A leucine near the C-terminus of our target, a JAB domain-containing protein, lies just where two loops of our binder, a nanobody, come together.

Here is the target: MASLIVSYKESDVLLAVLVMPEDVYKNMWKHLLPKKMKYEQAAFLFVNASQSAGEIKLEYREWYAIPPRGFLIQSAGHIELNDETRATVIKKAHDLQACLVEFHSHLYSYEVGFSWSDISGFKEFVPHVMWRLKGRPYAAVVVGKTGFDALIWSKAANLPELLSEIHVGKRILRPTGATLRGGFE

And here is the starting binder: QVQLVESGGGLVQPGGSLRLSCAASGFTGRILSVGWYRQAPGKQRELVARFYLFGKDDYADSVKGRFTISGDNAKNTVYLQMNSLKPEDTAVYYCNAEIVLEVRRFRIGDYWGQGTQVTVSS

This is the structural model for those sequences.
């Protein structure tokens, strides 16, 4: 009945941090969570990545709000970027020698976390992006009224970790962790 | 305490089918991957199929097209549908799961079940 062998492993990365200026944060969140929230929204950050002992640091360089025409599907509960938008952001990250951080919103979440639909999308898109960008890290953030959740792919395209913190000026914002938290207690 | 419980093994004729189940319990973190491994007497344990929550499923070449891994996230259960079974599929089949133990420090547990015998007799 019970498990035969129990072991555990820790990540080589202890802290993954996204750093952005206060004005970028305010403008991005205004786009992602507008006063009249009719549809889910999306955006990308282009960041410089650096790594030192136990830390990956993603530092803001520029951002791009996805306009309505950039979606194949855009609704209150689901979005899908069109192929042209995906290709454009990947090419821009390549040309800037930058990493991508994707953002999208959830309108009606009690605790913010990635949906099964979001996860299914990552299965296809993340390996593709990491291949196109020669293994550069990729991160994803989902935002809602009550907080955000965030993941980072820094090594394997099939094994993300928690993006630990978002630093906005001197403030430190922490994700819900809901996507990686589950099962029974 | 984390438990992985395999079921669905047994004796079957060549060309037959079996469906293995691996039910996981006793944890609070997300299951990141669940895989099936098999070991025949005198042989090394080998990967059969592995489901990844954030990635594409992986299959051994010898079972592609015959075996399908699938999951039911609501029940924390992973299935291995085995069709067109051959005598060389005879082995003890083990379930293995990678489960998040600690979200903030990102600790993963690696757990094994007790195994279930699959026998394909000619």
């Amino acid at each position: 009945m019970a498990s035969l062998i129990v072991s555990y492993k820790e990540s080589d990365v202890l802290l993954a941090v996204l750093v952005m200026p206060e004005d970028v944060y305010k403008n991005m969140w205004k786009h992602l969570l507008p006063k009249k929230m009719k549809y889910e929204q999306a955006a990308f950050l282009f960041v410089n990545a650096s790594q030192s002992a136990g830390e990956i640091k993603l530092e803001y360089r520029e951002w791009y709000a996805i306009p309505p025409r950039g979606f194949l599907i855009q609704s209150a509960g689901h979005i899908e970027l069109n192929d042209e938008t995906r290709a454009t952001v990947i090419k821009k990250a390549h040309d800037l020698q930058a990493c991508l951080v994707e953002f999208h919103s959830h309108l009606y979440s009690y605790e913010v976390g990635f949906s099964w639909s979001d996860i299914s999308g990552f299965k296809e898109f993340v390996p593709h992006v990491m291949w196109r960008l020669k293994g550069r890290p990729y991160a994803a953030v989902v935002v809602g009224k009550t907080g955000f959740d965030a993941l980072i792919w820094s090594k394997a395209a099939n094994l993300p970790e928690l993006l630990s913190e978002i630093h906005v000026g001197k403030r430190i914002l922490r994700p819900t962790g809901a996507t990686l938290r589950g099962g029974f207690e | 305490q984390v438990q992985l419980v395999e079921s669905g093994g047994g004796l079957v004729q060549p060309g037959g089918s079996l469906r293995l189940s691996c039910a996981a319990s006793g944890f609070t973190g997300r299951i990141l991957s669940v895989g099936w491994y098999r070991q025949a007497p005198g042989k090394q344990r080998e990967l059969v199929a592995r489901f990844y929550l954030f990635g594409k499923d992986d299959y051994a070449d010898s079972v592609k097209g015959r075996f399908t891994i699938s999951g039911d996230n609501a029940k924390n259960t992973v299935y291995l549908q085995m069709n067109s079974l051959k005598p060389e599929d005879t082995a003890v089949y083990y379930c293995n799961a990678e489960i998040v133990l600690e979200v903030r420090r990102f600790r993963i547990g690696d757990y094994w079940g007790q195994g279930t015998q699959v026998t394909v007799s000619s």

Nothing here is measured: the structures come from a prediction model, and every effect on binding is a computed judgment of the interface. Numbering runs sequentially along each chain, without an antibody scheme.

That leucine is Leu180, and the loops are CDR1 and CDR3. CDR3 also follows the target's N-terminal stretch, while CDR2 meets the helix carrying target Ile119 and Phe122. We make each mutant from the best design so far, which I call the template.

We begin with Gly29Ile and Phe54Asp. In CDR1, Gly29 only grazes the target around Leu180, while Phe54 in CDR2 nestles among target Ile119, Phe122, Leu151 and Pro160. If this pair is tested, it is expected to come out far behind the template. No reliable complex emerges. Placing a carboxylate in that greasy pocket is probably costly, though Ile29 may contribute.

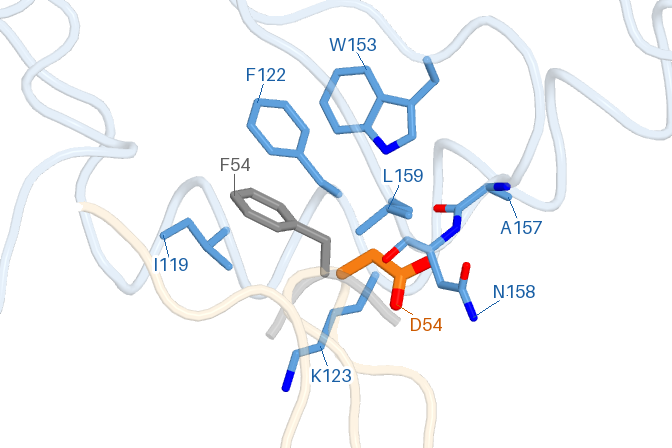
Phe54Asp laid onto the template's pose, with the old side chain gray, the new one orange, and target residues including Ile119 and Phe122 blue. The close-ups each come from a single predicted structure, whose polar contacts are dashed; the text goes by what most predictions agree on, which may be fewer bonds.

Next, Phe54Tyr edits the same pocket residue, and Val100Leu a CDR3 residue that brushes target Leu180. Should these edits be made, predicted recognition of the target will deteriorate sharply. The binder's placement becomes uncertain. Tyrosine adds only a hydroxyl, which may lack room or a polar partner here, but we cannot rule out the leucine.

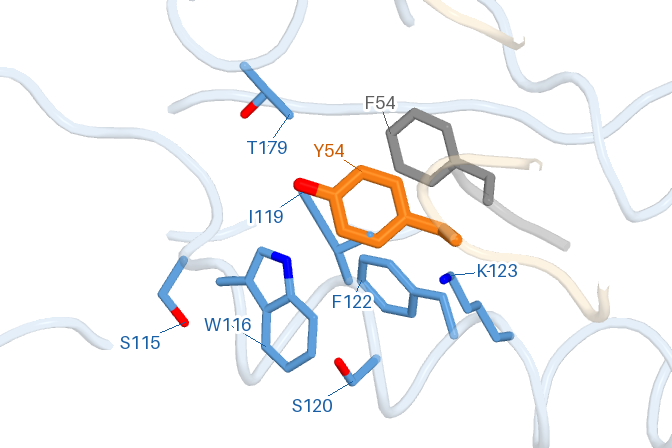
Phe54Tyr laid onto the template's pose, near target Trp116, Ile119 and Phe122.

Now take Val103Asp and Phe106Pro, in CDR3. Val103 rests against target Leu162, Gly177, Leu180 and Arg181, and Phe106 against target Ser11, Pro160, Glu161 and Leu180. Introduced into the binder, these edits give a predicted affinity that is severely compromised. We get no trustworthy pose, plausibly because hydrophobic cover for Leu180 is lost and proline constrains the loop.

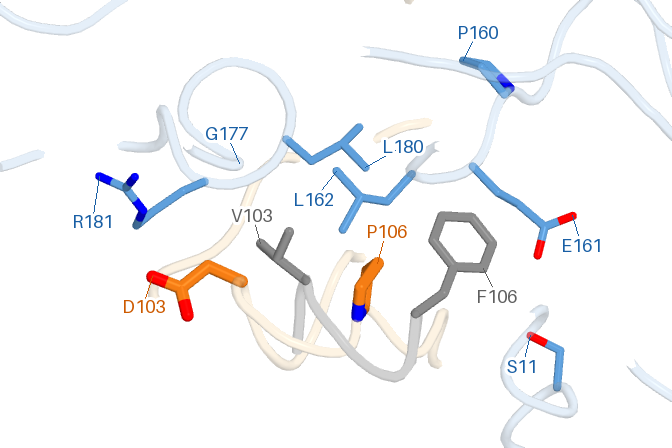
Val103Asp and Phe106Pro, with target Pro160, Leu162 and Leu180.

Another mutant pairs Leu53Val with Phe54Tyr, at CDR2 neighbors that both lean on target Ile119. Against the template, it loses heavily on computed affinity. Again the binder finds no dependable position. Tyr54 is common to two such results, which casts suspicion on it without isolating it.

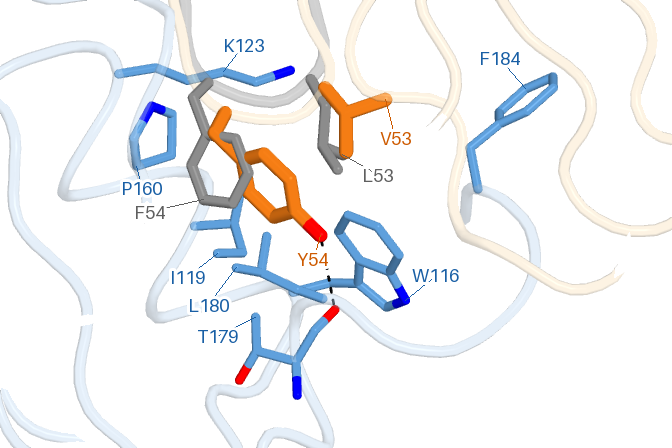
Leu53Val and Phe54Tyr, with target Trp116, Ile119 and Pro160.

Consider Glu98Pro and Leu101Asn. In CDR3, Glu98 forms a salt bridge with target Lys9, and Leu101 lies against target Tyr8. Our comment on this prediction is that the pair seems to hurt binding badly. There is no credible complex to inspect, but proline may distort the base of the loop, and asparagine offers an aromatic ring little nonpolar surface.

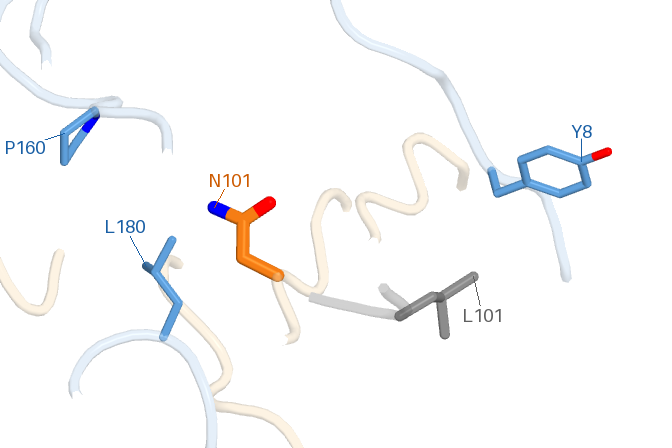
Leu101Asn laid onto the template's pose, near target Tyr8, Pro160 and Leu180.

Then come Leu53Asp and Ile108Val. Leu53 touches target Ile119, and Ile108 in CDR3 shares a backbone hydrogen bond with target Lys9. With these edits, the modelled association seems to deteriorate greatly. The pose is unresolved. Valine can make the same backbone bond, so I suspect the charge placed beside Ile119.

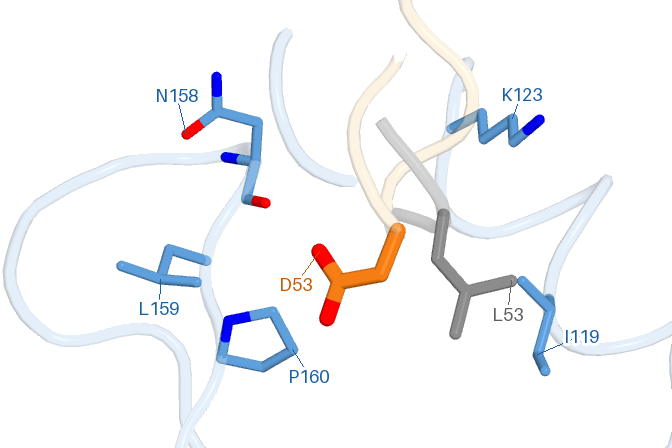
Leu53Asp laid onto the template's pose, near target Ile119 and Lys123.

Gly29Glu and Leu53Val revisit the glycine skimming the target's tail and the leucine on target Ile119. If this mutant is tested, the prediction is that it should trail the template. Glu29 reaches target Arg181 and Val53 meets target Trp116. Binder Phe54 gains target Thr179 but loses Phe122, so a less well seated ring may outweigh the gains.

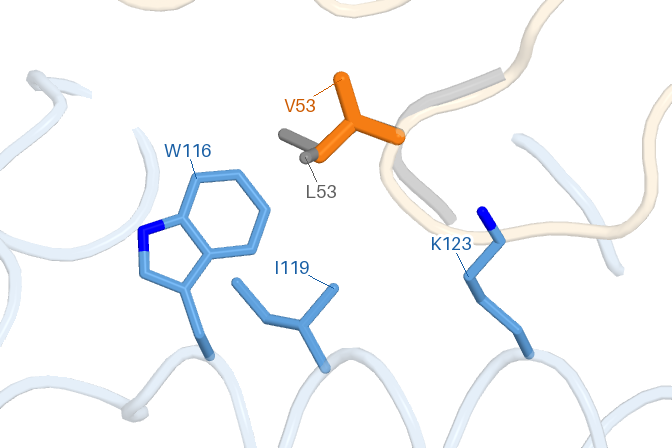
Leu53Val, with target Trp116, Ile119 and Lys123.

Back in CDR3, we have Arg104Leu and Phe106Trp. Arg104 hydrogen-bonds to the backbone of target Pro175 but sits close to target Arg181, another positive charge. Phe106 touches target Ser11, Pro160, Glu161 and Leu180. Should both edits be made, recognition is predicted to improve. Leu104 rests on Pro175, and Trp106 spans Glu161, Leu162 and Leu180, although some contacts elsewhere go, including the salt bridge from binder Glu98. Less repulsion, a broader ring, or both could explain the gain. This mutant becomes the template.

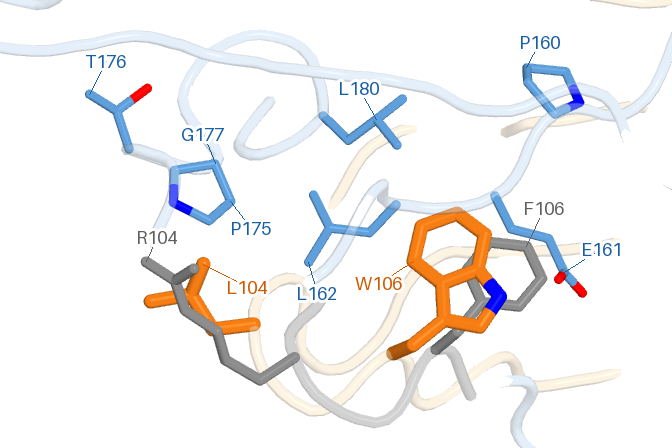
Arg104Leu and Phe106Trp, with target Glu161, Leu162, Pro175 and Leu180.

Over in CDR2 are Tyr52Ala and Gly55Ser. Tyr52 lies against target Asn158 and Leu159, while Gly55 hardly reaches target Lys123 and Asn158. Introduced together, the edits give a computed affinity that is much reduced. Ala52 merely grazes Lys123, and Ser55 settles against Asn158. That contact probably cannot replace the lost ring, and the turn may also need glycine's flexibility.

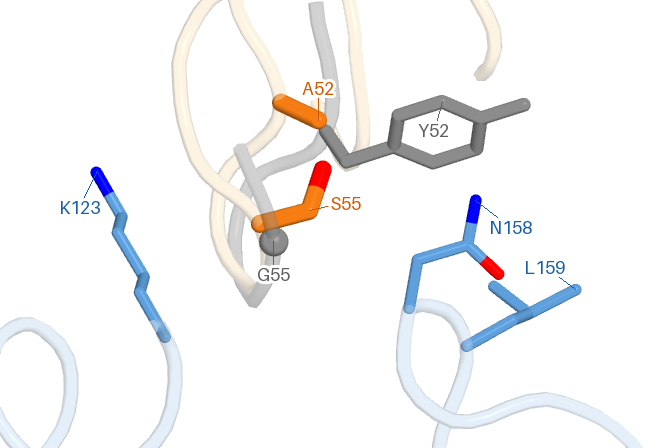
Tyr52Ala and Gly55Ser, with target Lys123, Asn158 and Leu159.

What about Gly29Asn and Glu98Trp? Gly29 still skims the target's tail, and Glu98 now only brushes target Leu159. Against the template, this mutant wins on predicted affinity. Asn29 meets target Arg181, and Trp98 lies across target Val6, Ser7, Tyr8 and Leu159. The binder's framework residues Tyr37 and Arg45 gain target Ile5, and its Trp106 hydrogen-bonds to target Tyr8. The new indole may hold the N-terminal stretch against the nanobody, though Asn29 could share the credit. We carry both edits into the template.

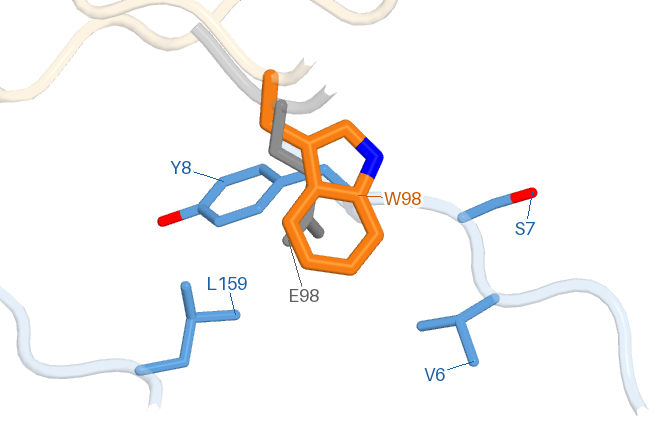
Glu98Trp, with target Val6, Ser7, Tyr8 and Leu159.

Lys56Pro and Trp98Asp change that same tryptophan and a CDR2 lysine salt-bridged to target Glu124. The computed verdict is that they seem to hurt binding. The binder shifts, Pro56 touches target Pro127, and Asp98 finds no lasting partner. Binder Tyr37 and Arg45 also leave target Ile5. Losing either the salt bridge or the indole could be responsible.

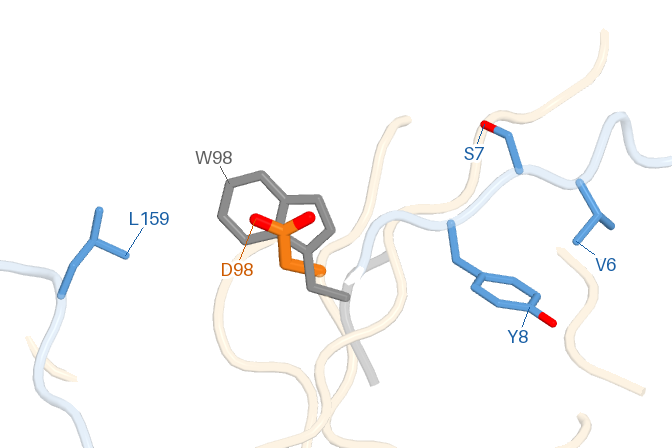
Trp98Asp, with target Val6, Ser7, Tyr8 and Leu159.

Gly55Glu and Leu104Tyr alter lightly engaged positions: Gly55 near target Lys123 and Asn158, and Leu104, now just skirting target Leu162 and Pro175 through Gly177. With this pair, the modelled association seems to deteriorate steeply. No convincing pose remains. The sparse contacts do not explain this, though larger side chains may not fit.

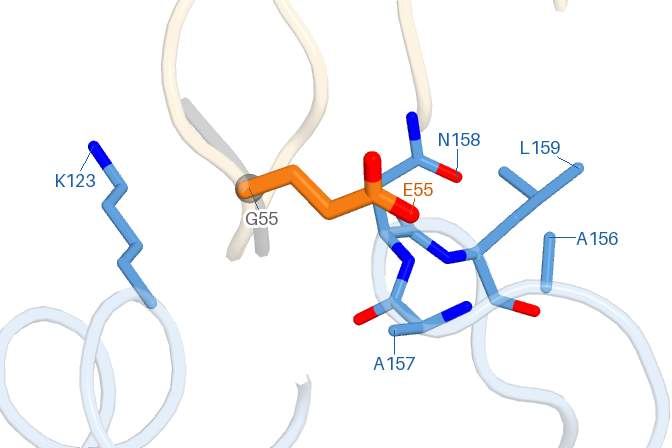
Gly55Glu laid onto the template's pose, near target Lys123 and Asn158.

We turn to Arg30Gln and Tyr52Phe. Arg30 in CDR1 hydrogen-bonds to the target backbone at Thr179 and Leu180 and lies against that leucine, while Tyr52 touches target Asn158. If tested, this mutant is expected to fall far behind the template. Its placement is unreliable. Glutamine may be too short to do arginine's job, or the tyrosine hydroxyl may matter.

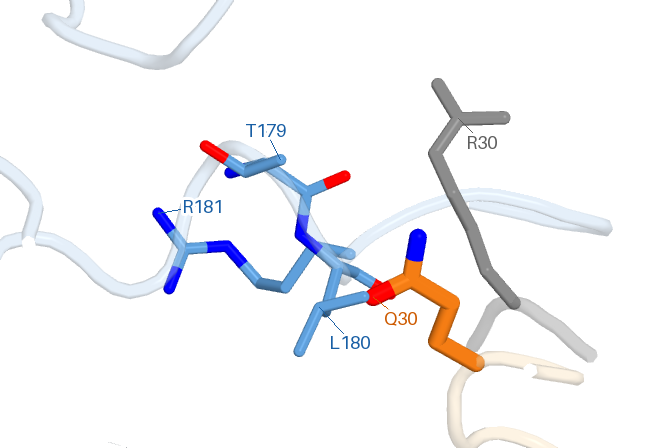
Arg30Gln laid onto the template's pose, near target Thr179, Leu180 and Arg181.

Phe54Trp and Trp98Met replace the ring in the target's Ile119 pocket and the ring along target Val6 through Tyr8. Should they be made, predicted recognition will drop markedly. The pose moves. Trp54 keeps most of the pocket but loses target Leu180, Met98 retains only target Leu159, and binder Tyr37 and Arg45 release target Ile5. That release echoes the Asp98 mutant, suggesting that Trp98 supports these contacts, although crowding by Trp54 may also count.

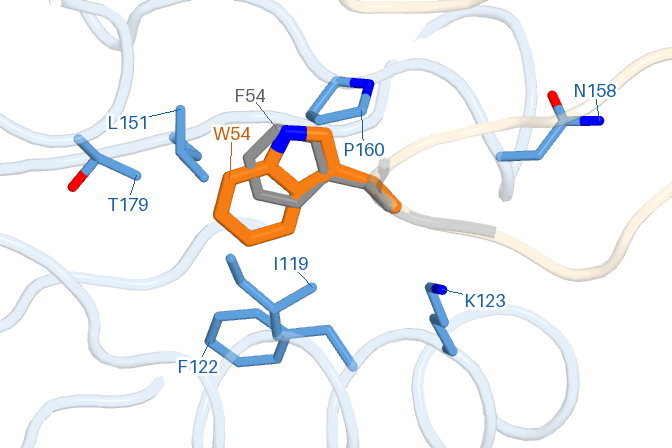
Phe54Trp, with target Ile119, Phe122, Leu151 and Pro160.

Now look at Leu104Val and Asp110Thr. Leu104 sits loosely near target Pro175, and Asp110 in CDR3 hydrogen-bonds to the backbone of target Tyr8. Introduced into the binder, they give a predicted affinity that is badly compromised. Val104 only grazes target Leu162 and Arg181, and Thr110 target Ile5 and Ser7. Binder Leu101 and Arg107 pick up Tyr8, but the hold on target Ile5 and Val6 thins, perhaps because aspartate's hydrogen bond keeps that stretch aligned.

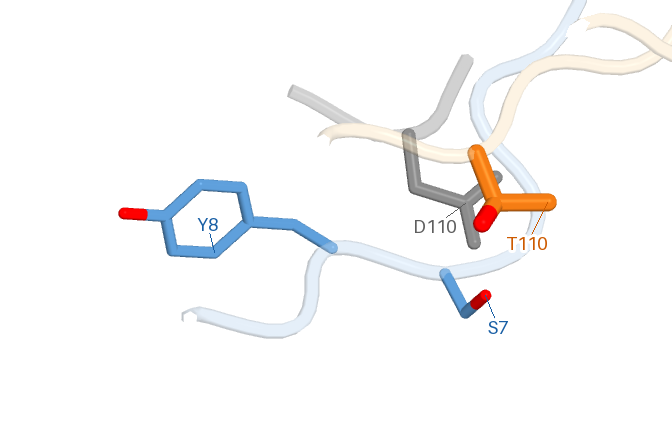
Asp110Thr, with target Ser7 and Tyr8.

Our best design therefore carries Gly29Asn, Glu98Trp, Arg104Leu and Phe106Trp. Its interface is confidently modelled, and it is predicted to bind far better than the starting binder.

Here is its sequence: QVQLVESGGGLVQPGGSLRLSCAASGFTNRILSVGWYRQAPGKQRELVARFYLFGKDDYADSVKGRFTISGDNAKNTVYLQMNSLKPEDTAVYYCNAWIVLEVLRWRIGDYWGQGTQVTVSS

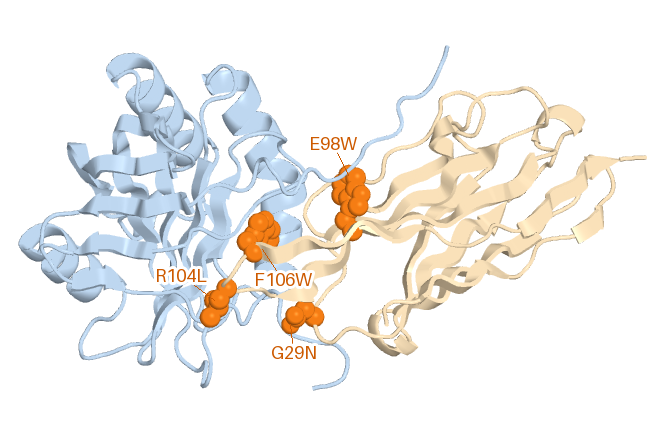
The whole final complex, with the target pale blue, the binder pale orange, and side chains that differ from the start as orange spheres.

So what does this target want? The edits all come in pairs, so each preference is an inference. The predictions favor broad aromatic surfaces in the binder's CDR3: tryptophan at 98 for target Val6 through Tyr8, and tryptophan at 106 for target Leu162 and Leu180. Alongside them come asparagine at 29 and leucine at 104, where mutants with valine or tyrosine fare much worse. In CDR2 they favor phenylalanine at 54 for the hydrophobic pocket, flanked by Tyr52, Leu53 and Gly55.

Around that core, they favor keeping the binder's polar anchors: Arg30 on the target's C-terminal backbone, Lys56 opposite target Glu124, and Asp110 on the backbone of target Tyr8. They argue against acidic side chains at the nonpolar contacts made by binder positions 53, 54, 98 and 103, against proline at 56, 98 or 106, and against assuming that even a close aromatic relative can stand in for Phe54.